Engineer: A phenylalanine on one helix of our target, Ribonuclease P protein component 2 from Candidatus Bathyarchaeota archaeon, sits surrounded by the nanobody's hydrophobic side chains.

The target is: MVKLFRQRYLMFKVVCGKTLSKTEVWKAIVESFRMLLGVLGLSQANLTLIEYDEKKQVGVLRCSHKFLDAVRASLTFINQINNEKANVYSLRVSGTLKTLHEFKAKIAEKL

The starting nanobody is: QVQLQESGGGSVQAGGSLTLSCAASGYTRGIIFYGWFRQAPGKENEGVAAILLKYGIITYADSVKGRFTISRDNAKDTVYLRMNSLKPEDTAIYYCASVKLSGKYKEPEIYWGQGTQVTVSS

Modelled complex:
């Protein structure tokens, strides 16, 4: 059985008055997720930051499909990162990275 | 727009039980998440229990596992937190929160209740 391969990729945008590093963004996402779902939920979700473009402040998360809505919620609860006002928006969800990379290229001017 | 109203808070002796309710009203279609959070004096807001509606996934903070149970009555748009074996460290204001996806772009929004006080005496 290949149940372990039911994954989703979520592309997100960080809006903040300053440029945030990959590490700062990842830490904020993990902390928000842990606040909502706890350590066990974090383990079960297989949440991973696949990519982060620091210039565009756009990244891609991977998670189990069952926890996609948990990830969406976790991003929405973020209202600051390192004491700077910040919001994190979901842009697109896909079952493959290829689709997200095509989407990112398509909207590059708007980012 | 979603409104959340908590009820069921109060004072109880250590070892006692309380059940909190969170009634959702307004445009509740598209809610994907309910959670209970608490804030004790001088402490940060802490997640207590959550339910993800699509797959029925339920999670708890380690400090409340085995003592607290989250449940949902879909017909009434009401979420419950049954709290057993209460300890003084459970004293806090308890908040219900929900997340709803709305519009054609499925933009998530958070809604919070006003909070309900739980006080546990030793």
């Amino acid at each position: 059985m290949v149940k372990l391969f039911r994954q989703r990729y979520l592309m997100f945008k960080v809006v903040c008055g300053k440029t945030l590093s990959k590490t700062e963004v990842w830490k904020a996402i993990v902390e928000s997720f842990r606040m909502l779902l706890g350590v066990l939920g974090l383990s079960q979700a297989n949440l991973t930051l696949i990519e982060y473009d620091e210039k565009k402040q756009v990244g891609v998360l991977r998670c189990s499909h069952k926890f996609l809505d948990a990830v969406r919620a976790s991003l929405t609860f973020i209202n600051q990162i390192n004491n700077e006002k910040a919001n994190v928006y979901s842009l697109r969800v896909s079952g493959t990275l290829k689709t997200l990379h095509e989407f990112k290229a398509k909207i590059a001017e708007k980012l | 727009q979603v409104q959340l109203q908590e009820s069921g808070g109060g004072s109880v002796q250590a070892g006692g039980s309380l059940t909190l309710s969170c009634a959702a009203s307004g445009y509740t279609r598209g809610i994907i998440f309910y959670g209970w959070f608490r804030q004790a004096p001088g402490k940060e807001n802490e997640g207590v229990a959550a339910i993800l509606l699509k797959y029925g996934i339920i999670t708890y903070a380690d400090s409340v596992k085995g003592r607290f149970t989250i449940s949902r009555d879909n017909a009434k748009d009401t979420v419950y937190l049954r709290m057993n074996s209460l300890k003084p460290e459970d004293t806090a204001i308890y908040y219900c929160a929900s997340v709803k996806l709305s519009g054609k772009y499925k933009e998530p929004e958070i809604y919070w209740g006003q909070g309900t006080q739980v006080t546990v005496s030793s």

Analyst: That is target F77, numbering each chain sequentially rather than by an antibody scheme. Every structure and binding effect here is computed, not measured. Mutations are always in the binder, and the residues they touch are the target's.

Engineer: Take L101F and E109T in CDR3. L101 rests against R72, and E109 grazes T76. Is predicted binding better, worse or the same?

Analyst: Worse, so the start remains our working design. F101 touches D69 and R72, while T109 has no steady partner. A ring may suit that charged patch poorly, though neither mutation is isolated.

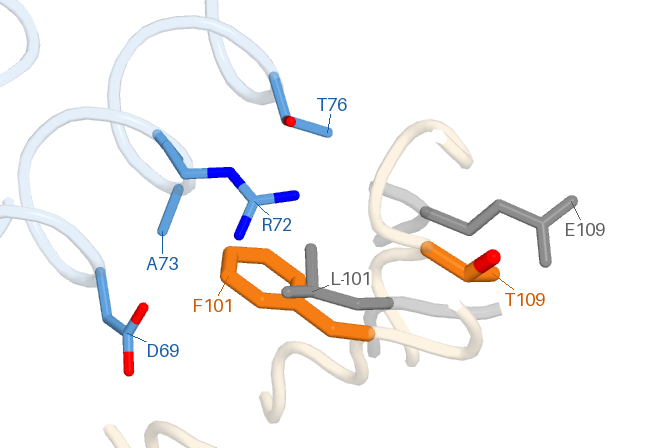
L101F and E109T near target D69, R72 and T76, with old side chains gray, new ones orange and target residues blue. Dashes in these pictures mark polar contacts in a single prediction; the description keeps to bonds found in a majority of the models.

Engineer: CDR2's L52 touches L37 and A70. In CDR3, P108 meets T76, and I110 meets T76 and F77. Should L52Y, P108R and I110V count as a predicted gain?

Analyst: No, a large loss. No reliable pose emerges, so crowding by the larger side chains is only a guess.

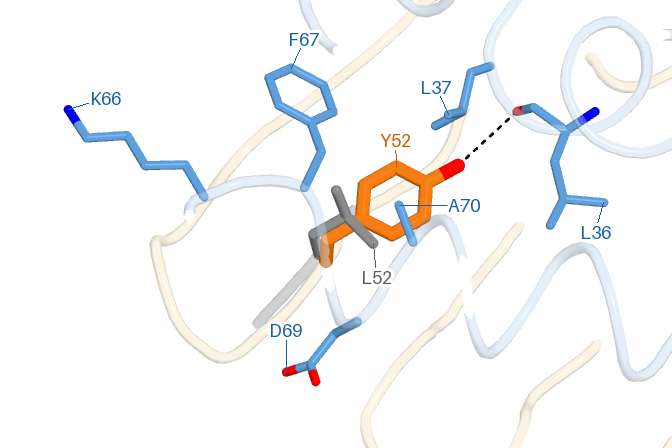
L52Y near target L37 and A70.

Engineer: True or false: L52K, P108A and I110T, at those same contacts, strengthen modelled binding.

Analyst: False; it gets far weaker. The placement is uncertain, but lysine and threonine plausibly suit the hydrophobic partners poorly.

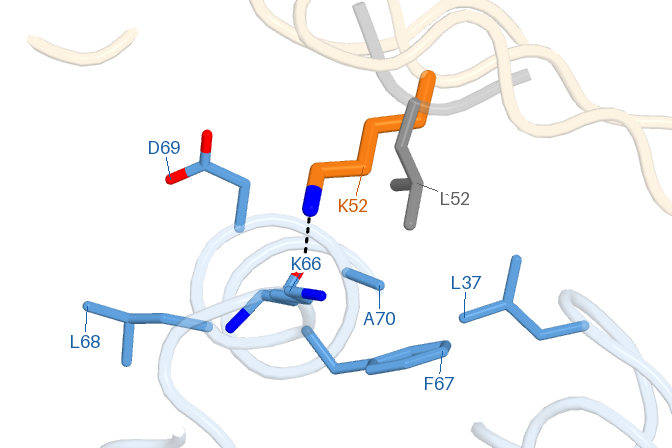
L52K near target L37, D69 and A70.

Engineer: In CDR2, Y55 lies against H65 and K66, and I57 against K66 and F67. Is predicted binding better after Y55K and I57V, plus I110Y beside F77?

Analyst: No, far worse. Without a dependable pose, I can't apportion blame.

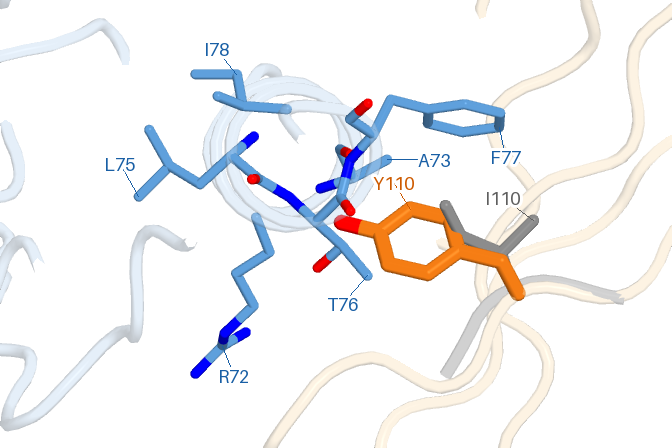
I110Y near target T76 and F77, overlaid on the earlier pose.

Engineer: How does Y55R alone, at the H65 and K66 contact, compare with the working design?

Analyst: Far worse in the prediction, with no settled pose. Losing the ring, bringing positive charge near target K66, or both could explain it.

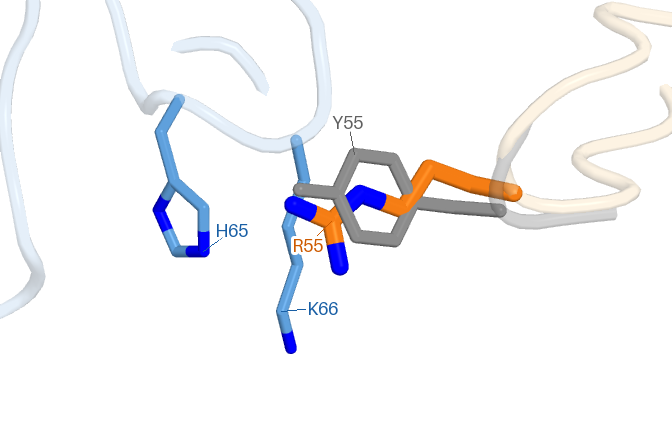
Y55R beside target H65 and K66.

Engineer: Y55L and I57R alter the same patch, and T59Y replaces a CDR2 contact with L37. Is this mutant expected to gain binding?

Analyst: No, it loses heavily and cannot be placed reliably. Again a ring disappears and positive charge arrives near K66, which may contribute.

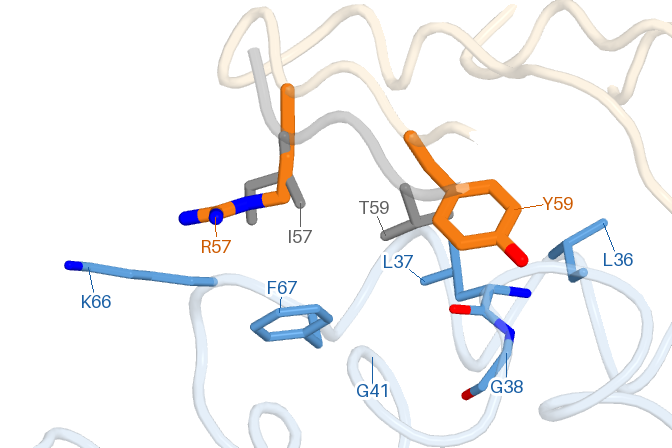
T59Y and I57R near target L37, K66 and F67.

Engineer: True or false: L52T, T59I and P108Y, changing contacts with L37, A70 and T76, improve predicted binding.

Analyst: False; it falls sharply. The pose is unresolved, so contacts offer no explanation.

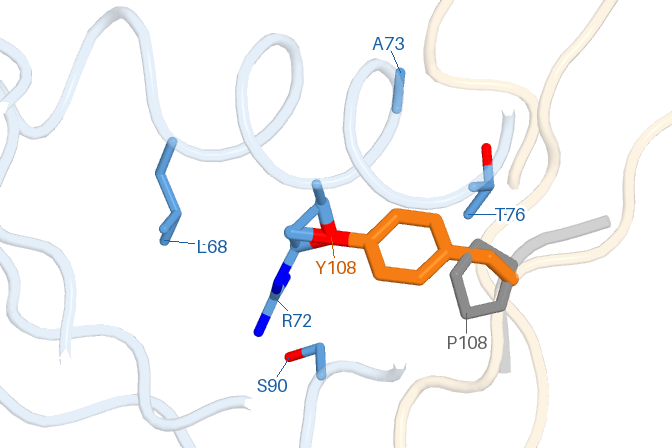
P108Y near target R72 and T76.

Engineer: CDR1's F33 spans L36, A73 and F77. Is modelled binding better after F33L, with L52I at the L37 and A70 contact?

Analyst: No, much worse. L33 keeps only L36, and I52 only A70. Leucine seems too small to bridge the surface the ring covers.

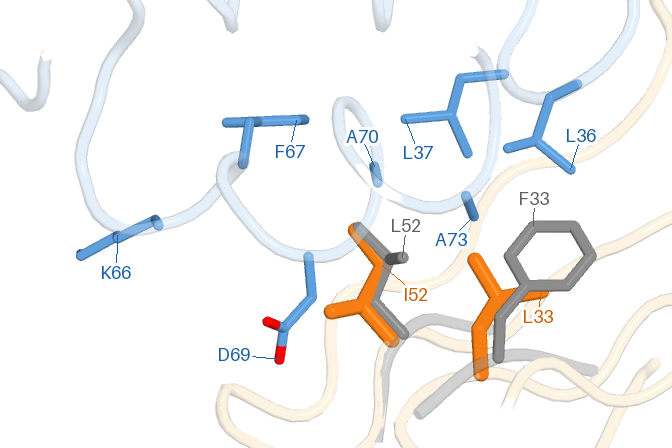
L52I and F33L near target L36, L37, A70 and A73.

Engineer: Y55W, L101F and I110A replace residues touching K66, R72 and F77, respectively. Better, worse or the same?

Analyst: Predicted to be far worse, with no trustworthy pose. Alanine may leave F77 poorly covered, but any of the three could contribute.

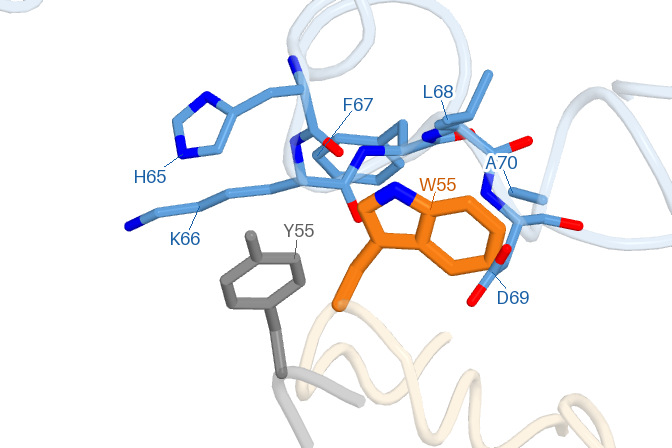
Y55W near target H65 and K66, overlaid on the earlier pose.

Engineer: CDR2's K54 only brushes D69. Is K54G, with L52I by A70 and Y55F by H65 and K66, a predicted gain?

Analyst: No, about neutral, so we keep the start. I52 touches D69 and A70, G54 has no steady partner, F55 keeps only K66, and binder I57 loses K66. A phenyl ring apparently suffices at 55, and tolerance of L52I here points toward F33L in the earlier loss.

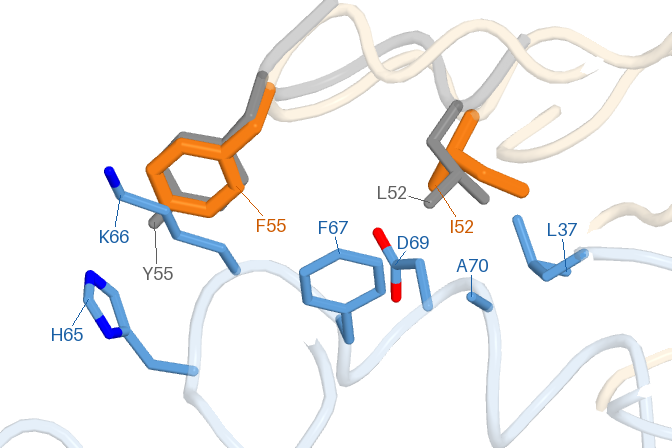
L52I and Y55F near target K66, D69 and A70.

Engineer: True or false: L101D, S102I and I110L in CDR3 strengthen predicted binding. L101 touches R72, S102 has no steady partner, and I110 meets T76 and F77.

Analyst: True, and this becomes the working design. D101 forms a salt bridge with R72, I102 stays free, and L110 keeps both contacts. Binder E107 gains contact with Y89 and a hydrogen bond to the S90 backbone. Charge pairing is a plausible cause, though not isolated.

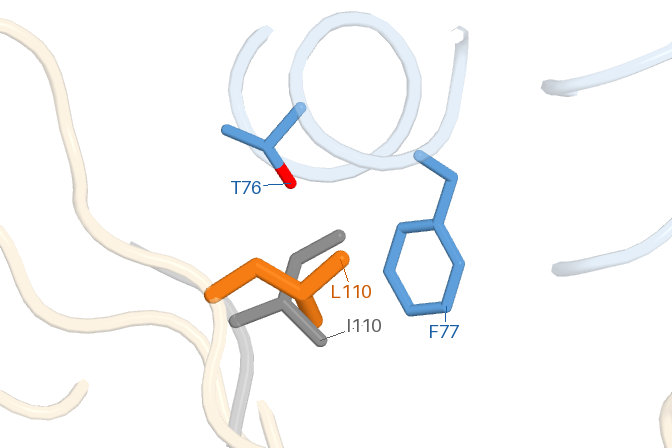
I110L beside target T76 and F77.

Engineer: Is computed binding better after F33Y and K54N? F33 spans L36, A73 and F77, while K54 skims D69.

Analyst: No, it's worse. Y33 touches L36 and hydrogen-bonds to its backbone, but loses A73 and F77. N54 still skims D69. The hydroxyl may draw the ring away from more valuable hydrophobic packing.

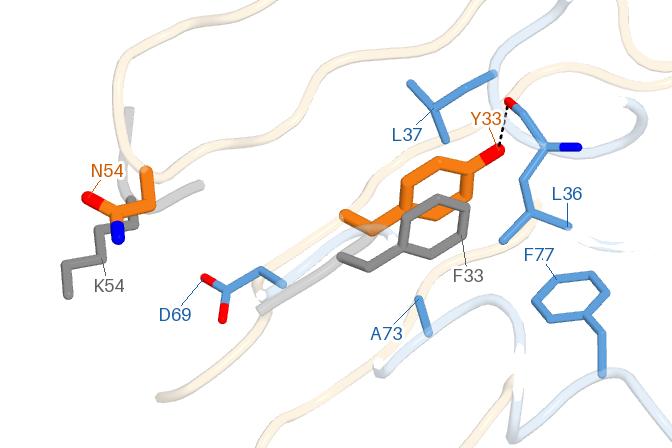
F33Y and K54N near target L36, D69, A73 and F77.

Engineer: CDR3's E107 lies against Y89 and S90 on a target strand, bonding to the S90 backbone. How does E107N compare?

Analyst: Predicted binding is better, and we carry it forward. N107 retains Y89 and the hydrogen bond. A shorter, neutral side chain may fit more comfortably, but no new contact explains the gain.

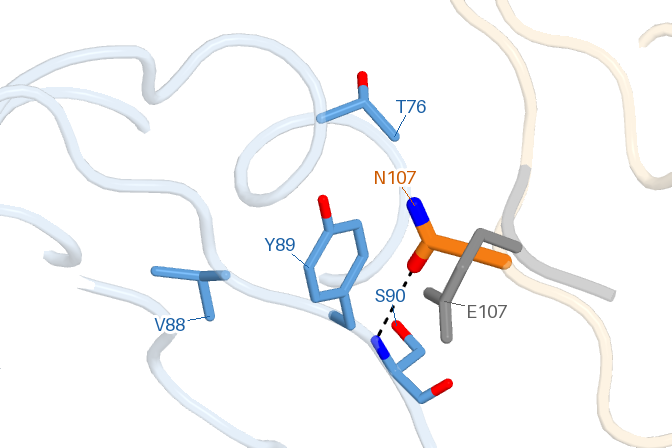
E107N beside target Y89 and S90.

Engineer: CDR1's I32 touches D69, and L110 covers T76 and F77. Should I32K with L110H be considered a predicted gain?

Analyst: No, a large loss. K32 touches D69 without a salt bridge. H110 hydrogen-bonds to T76 and still meets F77, but binder F33 and F37 both lose F77. The polar bonds apparently cannot repay a disturbed hydrophobic cluster.

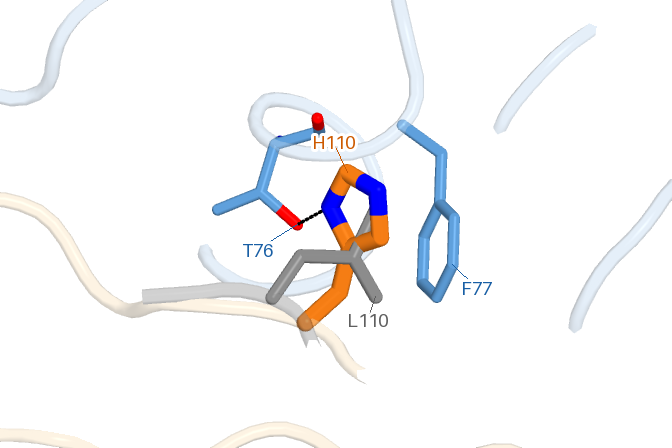
L110H beside target T76 and F77.

Engineer: P108 now rests on R72 and T76. True or false: P108M strengthens modelled binding.

Analyst: False; it weakens. M108 keeps both partners, while binder Y105 loses R92. The long side chain may shift the loop.

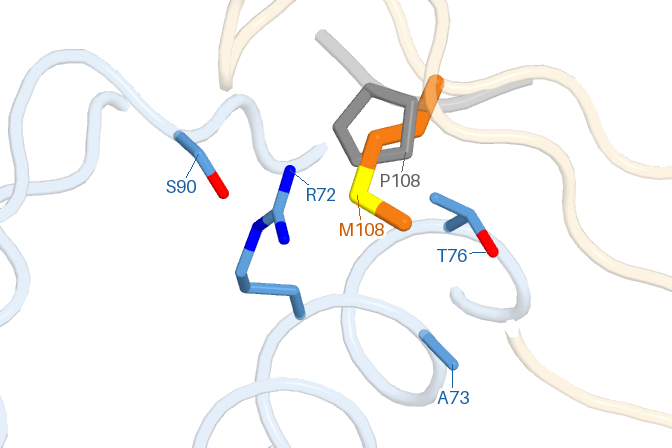
P108M near target R72 and T76.

Engineer: CDR3's K106 hardly reaches R72. Is predicted binding better after K106P, with P108A at the R72 and T76 contact?

Analyst: Better, yes, and both join the working design. P106 hydrogen-bonds through its backbone to R72 and nestles against R72, S90, L91, R92 and V93, while A108 makes little contact. Binder Y105 moves to R72 and V93, and N107 loses its strand contacts. Proline probably helps reseat the loop, though the two mutations aren't separated.

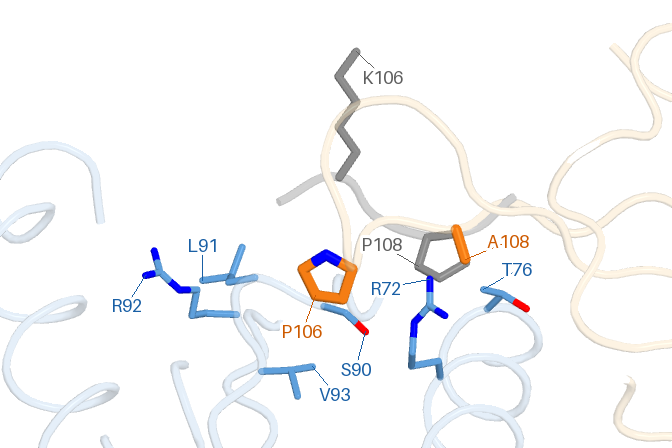
K106P and P108A near target R72 and S90 through V93, with the old binder overlaid on the new pose.

Engineer: I32 touches D69 and R72, I57 touches K66 and F67, and D101 pairs with R72. Is the I32R, I57R and D101A mutant better, worse or the same?

Analyst: Far worse by prediction, with no credible pose. Removing the salt bridge while adding arginines near R72 and K66 probably mismatches the charges.

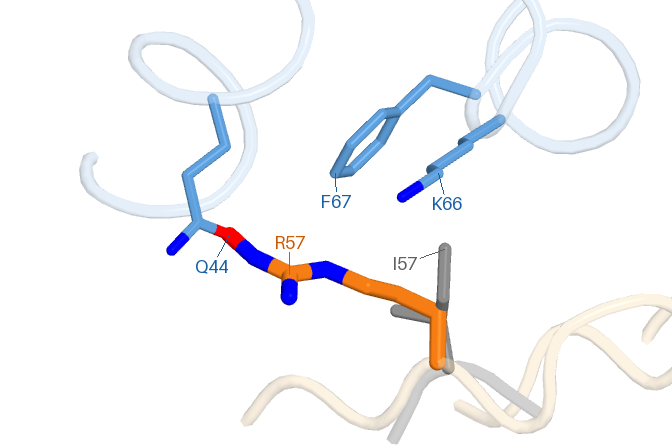
I57R near target K66 and F67.

Engineer: Which design comes out best?

Analyst: The one carrying L101D, S102I, K106P, E107N, P108A and I110L, all in CDR3. Its interface is confidently modelled, and it is predicted to bind far better than the start.

Its sequence is: QVQLQESGGGSVQAGGSLTLSCAASGYTRGIIFYGWFRQAPGKENEGVAAILLKYGIITYADSVKGRFTISRDNAKDTVYLRMNSLKPEDTAIYYCASVKDIGKYPNAELYWGQGTQVTVSS

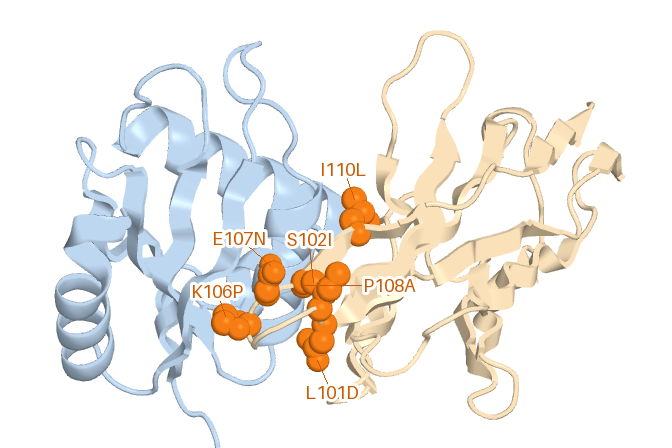
The final complex, with the target pale blue, the binder pale orange and side chains differing from the start as orange spheres.

Engineer: So what does this target want?

Analyst: The predictions favor hydrophobic cover for target F77 from binder F33, A97, L110 and framework F37 and W112. In CDR2, they favor an aliphatic residue at 52, tyrosine or perhaps phenylalanine at 55, and retaining I57. In CDR3, they favor aspartate at 101 facing target R72, asparagine over glutamate at 107, and proline at 106 against the strand, paired with alanine at 108. They disfavor positive charge near target K66 and R72, methionine at 108, and mutants that shrink the side chains around F77 or make them polar, even when a hydrogen bond is gained.